Reading a minibinder interface on PqqD

A tyrosine sits on a strand of coenzyme PQQ synthesis protein D (PqqD) from Actinomycetes, offering a partner both an aromatic ring to lean on and a stretch of backbone to pair with. A 66-residue minibinder meets this part of the target with two helices and a short terminal strand.

The target sequence is: MLQLRDGVQRVTTAGSALLFDTRSGGYFTLNPTAATVLDTLAETGDPGSAAARLAATYGIDAARATADVTALTIRMTELHLVEDR

The starting binder is: SLNRPMTPRERRAYRKFVRAVQELLRQFQEEGTMTQEELLRRMEAAFLEFRAEAPDPPVPEPFQRI

A model of the two together, with the target as the first chain:
């Protein structure tokens, strides 16, 4: 199940989120789409559920929503913000 | 390089930076008097203080957008 790595703190902002990685000192602002994907994956562990939530919330085509979930997951993994547990 | 170990001076400056940011996040979440713009400005200022104390530290640039 995909989750934030240890040492990454999440803070709710107006309409989105901010992540602070205490190991690297990096901080990252998420737009509402990215925050929805992160939260749904952390809750369900299911990319299909995350894509469905994006499509429902933002009126995005299903294929586009699936691609966005994949791209965001890859980017957060490359930034060492998440891990599969 | 970004993979070299920190010196003791750099490590001390870095811990101070992390504590400063964590306190800003706590104030933002719990006290509710700081805007997001103010939070980000103060986080950047904390990083600049770290860089002044430890020039060229083995850490990446702190701010990124996802």
């Amino acid at each position: 199940m995909l989750q934030l790595r240890d040492g990454v703190q999440r803070v709710t902002t107006a309409g989105s989120a901010l992540l602070f990685d205490t190991r690297s000192g990096g901080y990252f602002t998420l737009n509402p789409t990215a925050a929805t994907v992160l939260d749904t994956l952390a809750e369900t562990g299911d990319p299909g559920s995350a894509a469905a939530r994006l499509a429902a919330t933002y009126g995005i085509d299903a294929a586009r929503a699936t691609a966005d979930v994949t791209a965001l997951t890859i980017r957060m993994t490359e930034l060492h913000l998440v891990e599969d547990r | 390089s970004l993979n070299r170990p920190m010196t003791p001076r750099e490590r001390r400056a870095y811990r101070k930076f992390v504590r400063a940011v964590q306190e800003l996040l706590r104030q933002f979440q719990e006290e509710g008097t700081m805007t997001q713009e103010e939070l980000l400005r103060r986080m950047e200022a904390a990083f600049l203080e770290f860089r002044a104390e430890a020039p060229d530290p083995p850490v990446p640039e702190p701010f990124q957008r996802i």

Every structure and every effect on binding described here is computed, not measured. Each trial makes one change to the running best, which at first is the starting binder.

Does Leu40→Phe send predicted binding up, send it down, or leave it flat? Flat, so leucine stays. This residue on the binder's second helix rests against the target's Leu18 and Thr29, and phenylalanine touches the same pair. The larger ring appears to fit without finding anything more to grip.

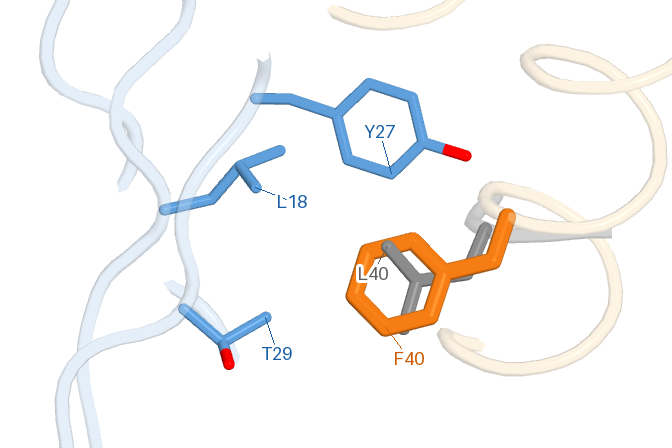
Leu40→Phe, with the old side chain in gray, the new one in orange, and the target's Leu18, Tyr27 and Thr29 in blue. These views use one predicted model apiece and draw its polar contacts as dashes; the text goes by what most predictions agree on, which may be fewer bonds.

Is the Glu44→Phe variant predicted to be a stronger binder than the running best? No, weaker, and it is set aside. Glu44, a turn farther along the second helix, only grazes the target's Tyr27. An aromatic neighbour might seem to suit that tyrosine, but the variant cannot be placed reliably on the target, so its contacts cannot explain the loss.

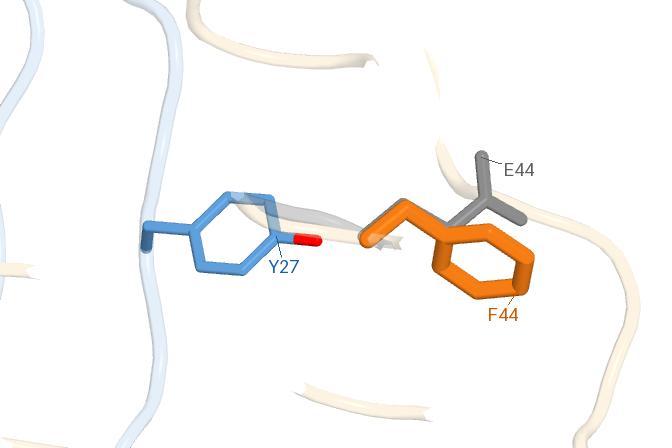
Glu44→Phe beside the target's Tyr27, with the variant laid onto the earlier design's pose.

Would you expect Gln36→Asp to make a better or a worse binder? A far better one, by prediction, and it becomes the running best. Near the start of the second helix, glutamine touches and hydrogen bonds to the target's Thr13. Aspartate nestles against Thr13 and Ala14 and hydrogen bonds to the backbone of Ala14 and Gly15. A short carboxylate is well suited to accepting bonds from a loop's backbone NH groups, which probably explains the gain. Elsewhere, the binder's Ile66 adds a backbone bond with the target's Asn31, while its Leu40 loses touch with the target's Leu18.

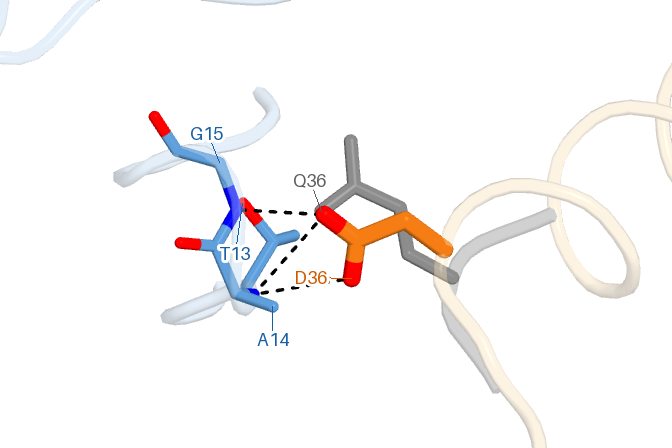
Gln36→Asp with the target's Thr13, Ala14 and Gly15.

Does Ile66→Leu gain or lose affinity compared with the running best? Neither; predicted affinity is conserved, and isoleucine stays. As the binder's last residue, isoleucine lies against the target's Phe28, Leu30 and Leu79 and pairs its backbone with Thr29 and Asn31. Leucine gives up the Leu79 and Asn31 contacts but keeps the rest, which seems to be enough.

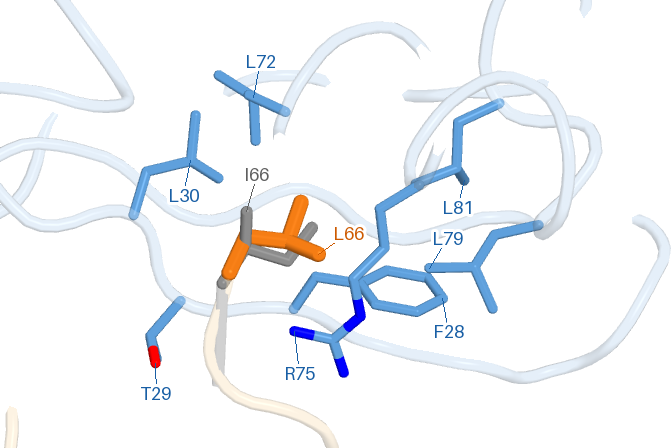
Ile66→Leu among target residues including Phe28, Thr29, Leu30 and Leu79.

Can you tell whether Val21→Gln gains or loses affinity for the target? It loses a great deal of predicted affinity and is dropped. Val21, on the binder's first helix, presses against the target's Phe20, whereas the glutamine variant has no dependable modelled position. A longer, polar side chain is probably a poor cover for that ring, since burying an amide without hydrogen bond partners is costly.

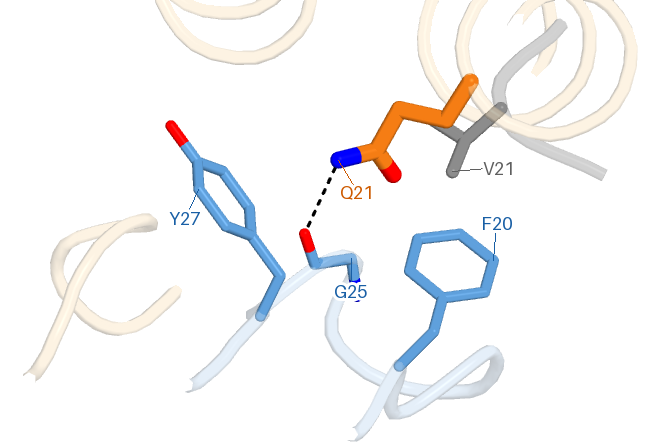
Val21→Gln with the target's Phe20, Gly25 and Tyr27.

Up, down, or flat: what does Leu25→Gly do to predicted binding? Far down, so leucine is kept. From the first helix, Leu25 spans the target's Val11 and Phe20. With glycine, how the binder sits becomes uncertain. Glycine removes the hydrophobic side chain and also tends to destabilize helices, and either effect could contribute.

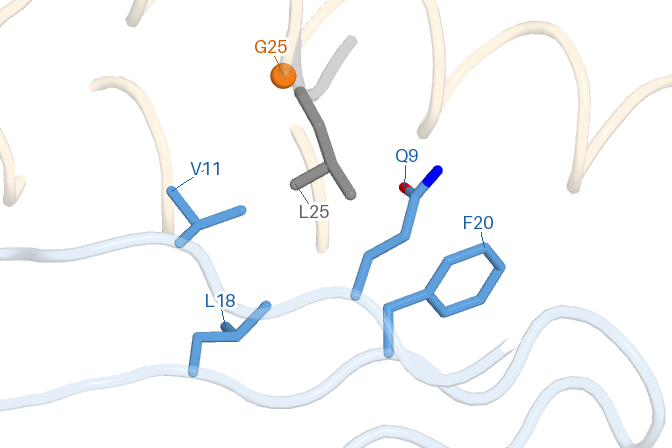
Leu25→Gly with the target's Gln9, Val11, Leu18 and Phe20.

Is Asp36→Lys expected to bind more strongly than the running best? No, far more weakly, and aspartate remains. Aspartate bonds to the backbone of the target's Ala14 and Gly15, while no trustworthy arrangement emerges for the lysine variant. Lysine is long and positive, and its side chain cannot accept those hydrogen bonds, making it a likely mismatch for the loop.

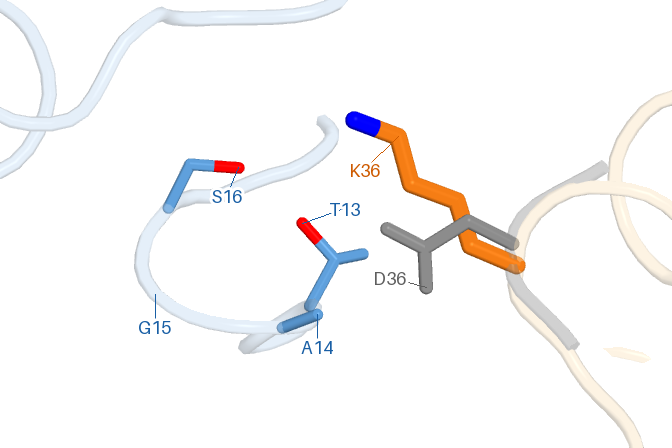
Asp36→Lys with the target's Thr13, Ala14, Gly15 and Ser16.

Would you judge that Asp36→Leu makes a better or a worse binder? A much worse one in the prediction, so it is discarded. Leucine still touches the target's Thr13 but makes no hydrogen bonds to the loop. Distant contacts also go: the binder's Tyr14 and Gln64 lose bonds to the target's Ser24 backbone and Arg75, respectively, and its Val18 leaves the target's Phe20. Since leucine branches much as aspartate does, the loop seems to need the polar chemistry and not just the shape.

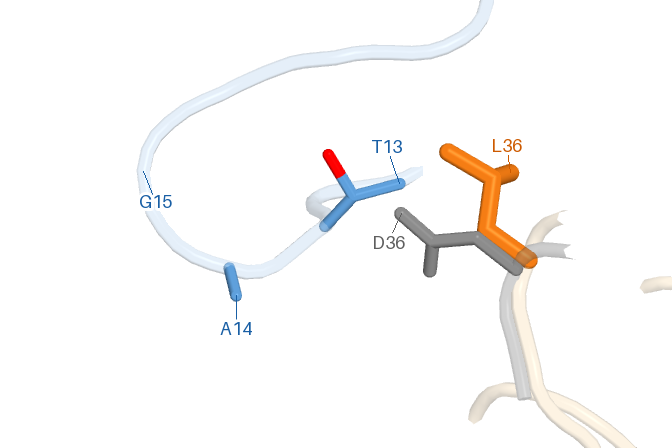
Asp36→Leu with the target's Thr13, Ala14 and Gly15.

Against the running best, does Met43→Tyr gain or lose affinity? Neither; computed affinity holds about steady, and methionine stays. On the second helix, methionine contacts the target's Leu18 and Tyr27. Tyrosine trades Leu18 for Phe20 and bonds to the backbone of the target's Gly25. The binder's Leu39 and Leu40 gain contacts with the target's Tyr27, but Leu40 leaves Thr29, the binder's Pro62 stops resting on Tyr27, and its Ile66 loses the bond to Asn31. The gains and losses plausibly cancel.

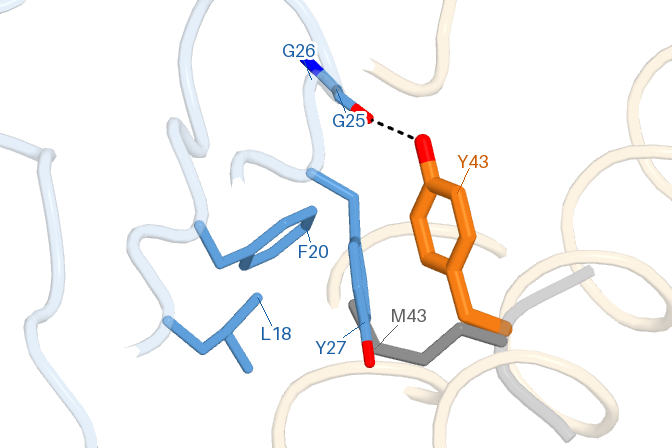
Met43→Tyr with target residues including Leu18, Phe20, Gly25 and Tyr27.

Does Phe17→Tyr gain or lose affinity for the target? It gains predicted affinity and joins Asp36 in the running best. Phenylalanine on the first helix lies against the target's Phe20 and Gly25. Tyrosine loses the Phe20 contact in this model, but stays on Gly25 and hydrogen bonds to its backbone. Glycine leaves its backbone accessible, so the added hydroxyl probably helps by reaching a ready partner.

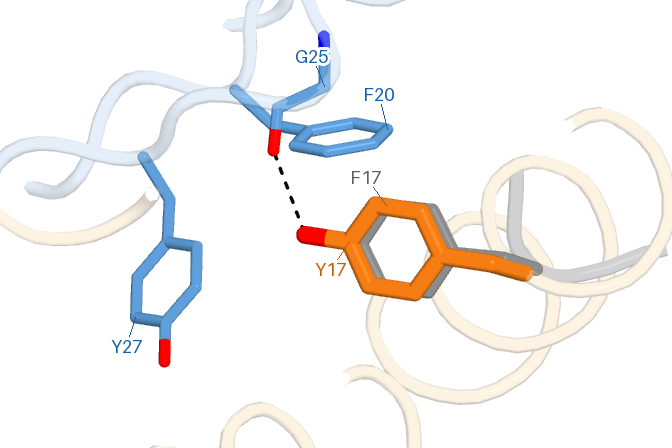
Phe17→Tyr with the target's Phe20, Gly25 and Tyr27.

Is predicted binding up, down, or flat with Leu25→Ser? Sharply down, and the change is not kept. Where leucine covers the target's Val11 and Phe20, serine hardly reaches Val11. The binder's Leu40 and Pro60 pick up contacts with the target's Leu18 and Ser24, respectively, without making up the difference. Together with the glycine result, this suggests that position 25 needs hydrophobic bulk.

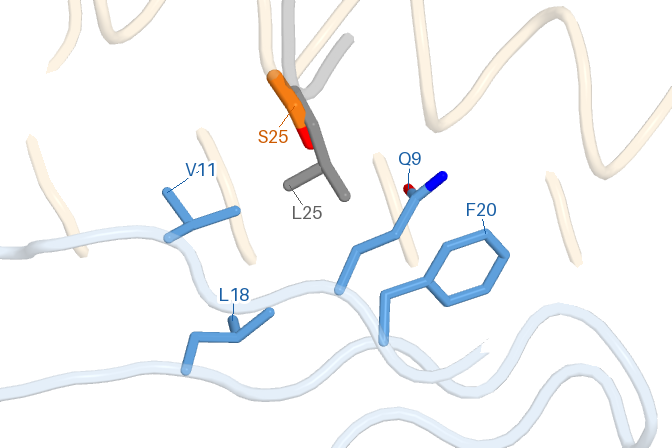
Leu25→Ser with the target's Gln9, Val11, Leu18 and Phe20.

Is the Phe28→Tyr variant a stronger binder than the running best? No, it is predicted to be about equivalent, so phenylalanine stays. The binder's Phe28, late in the first helix, sits against the target's Val11 and Thr13. Tyrosine keeps both and adds a hydrogen bond to the backbone of Ala14. The new bond may only repay the cost of taking the hydroxyl out of water.

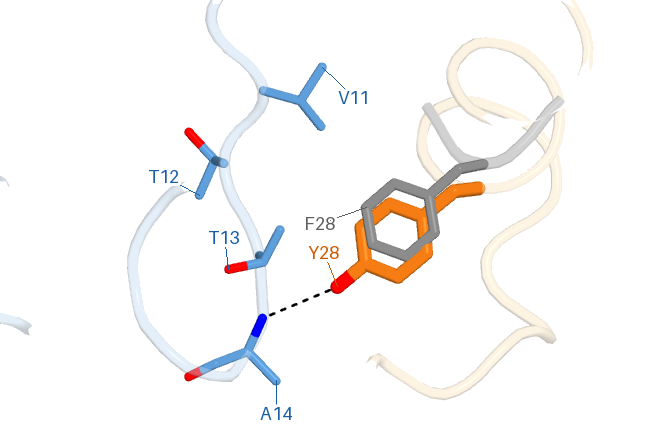
The binder's Phe28→Tyr with the target's Val11, Thr12, Thr13 and Ala14.

Do you think Tyr14→Phe makes a better or a worse binder? A better one, as computed, and it is carried forward with Tyr17 and Asp36. On the first helix, Tyr14 hydrogen bonds to the backbone of the target's Arg23, Ser24 and Gly25 and leans on Ser24 and Gly25. Phenylalanine gives up those bonds and extends its packing to Arg23. The ring may settle better against this turn without a hydroxyl, though the contacts alone do not show why that outweighs the lost bonds.

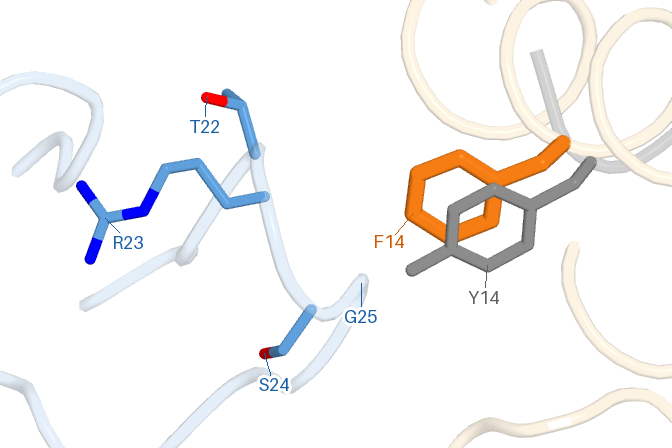
Tyr14→Phe with the target's Thr22, Arg23, Ser24 and Gly25.

Does Gln29→Met gain or lose affinity relative to the running best? Neither; modelled affinity is conserved, and glutamine is retained. Near the end of the first helix, both side chains touch the target's Val11. Making that contact more hydrophobic brings no apparent benefit.

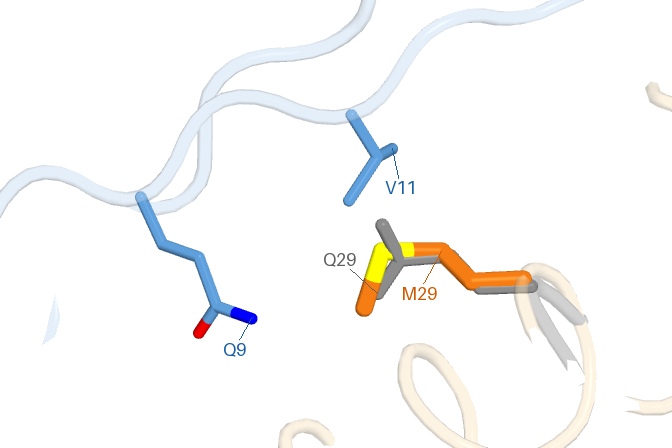
Gln29→Met with the target's Gln9 and Val11.

Can you say whether Gln64→Lys gains or loses affinity? Neither; predicted affinity is essentially unchanged, and glutamine stays. In the binder's strand, Gln64 pairs its backbone with the target's Tyr27 and Thr29, rests on the target's Phe28 and hydrogen bonds to Arg75. Lysine exchanges the Arg75 bond for contact with Leu79 and keeps the rest, suggesting that the backbone pairing matters more than the side chain's tip.

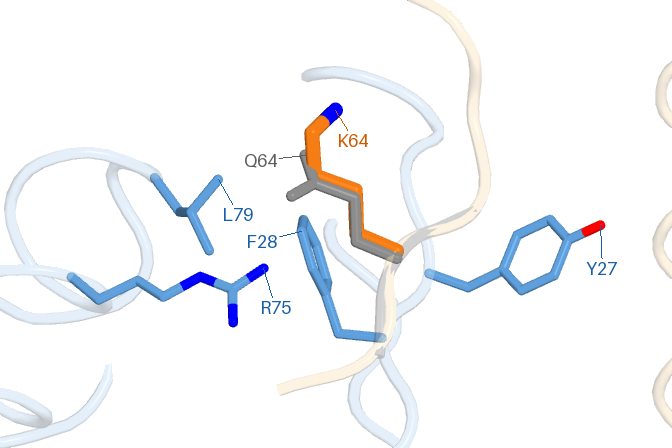
Gln64→Lys with the target's Tyr27, Phe28, Arg75 and Leu79.

Up, down, or flat: how does Gln64→Arg affect predicted binding? Flat, leaving the running best as it is. Like lysine, arginine preserves the strand pairing, lies against the target's Phe28 and Leu79, and lacks glutamine's bond to Arg75. All three side chains have a nonpolar stem, which may be all that the target's Phe28 requires.

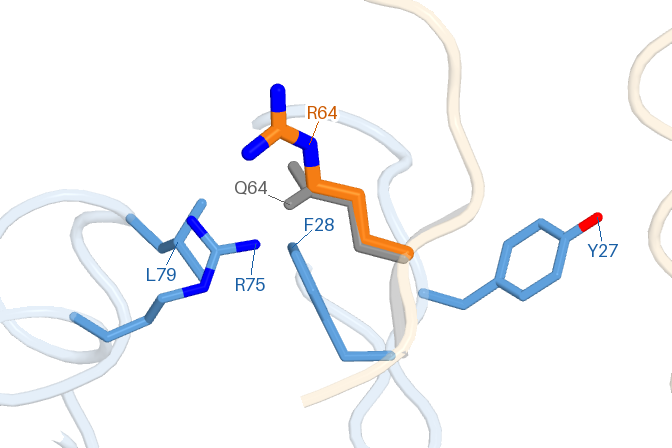
Gln64→Arg with the target's Tyr27, Phe28, Arg75 and Leu79.

Is Val21→Ile predicted to bind more strongly than the running best? No, about equally, and valine remains. Both side chains press on the target's Phe20, and the extra carbon finds no new partner. Set beside the glutamine result, this suggests that being nonpolar matters more here than a small difference in size.

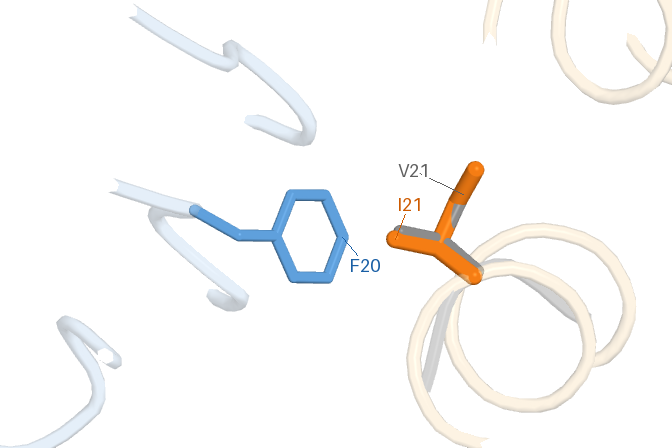
Val21→Ile with the target's Phe20.

The best design overall carries Tyr14→Phe/Phe17→Tyr/Gln36→Asp and is predicted to bind far better than the starting binder, with a confidently modelled interface.

Its sequence is: SLNRPMTPRERRAFRKYVRAVQELLRQFQEEGTMTDEELLRRMEAAFLEFRAEAPDPPVPEPFQRI

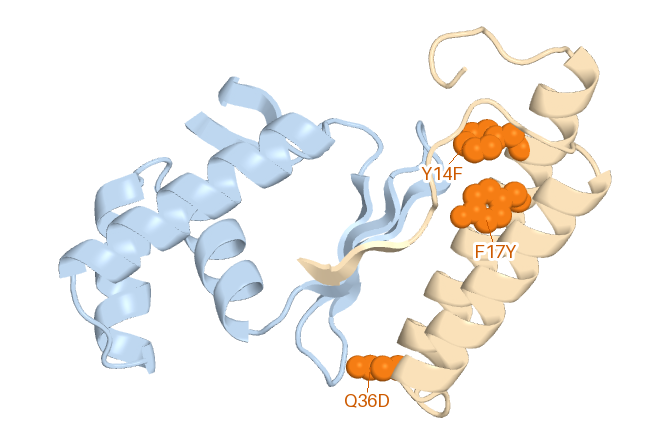
The whole final complex, with the target in pale blue, the binder in pale orange, and the side chains that differ from the start as orange spheres.

What, then, does this target want from a binder? The predictions favor a short hydrogen bond acceptor, aspartate, at binder position 36, facing the backbone of the target's Ala14 and Gly15. They also favor hydrophobic cover for the target's Val11 and Phe20, supplied by leucine at binder position 25 and valine or isoleucine at 21. Around the target's Gly25, they prefer a plain phenylalanine ring at binder position 14 and a hydrogen bonding tyrosine at 17, which also touches Phe20 in the final model.

Binder residues 62, 64 and 66 pair their backbones with the target from Tyr27 to Asn31, and the side chains tried there have some freedom: glutamine, lysine or arginine at 64, and isoleucine or leucine at 66. The alternatives tried at binder positions 28, 29, 40 and 43 are tolerated without predicted gain, so an added ring or hydrogen bond is no guarantee of improvement. What the predictions advise against is lysine or leucine at 36, glycine or serine at 25, glutamine at 21 and, less severely, phenylalanine at 44.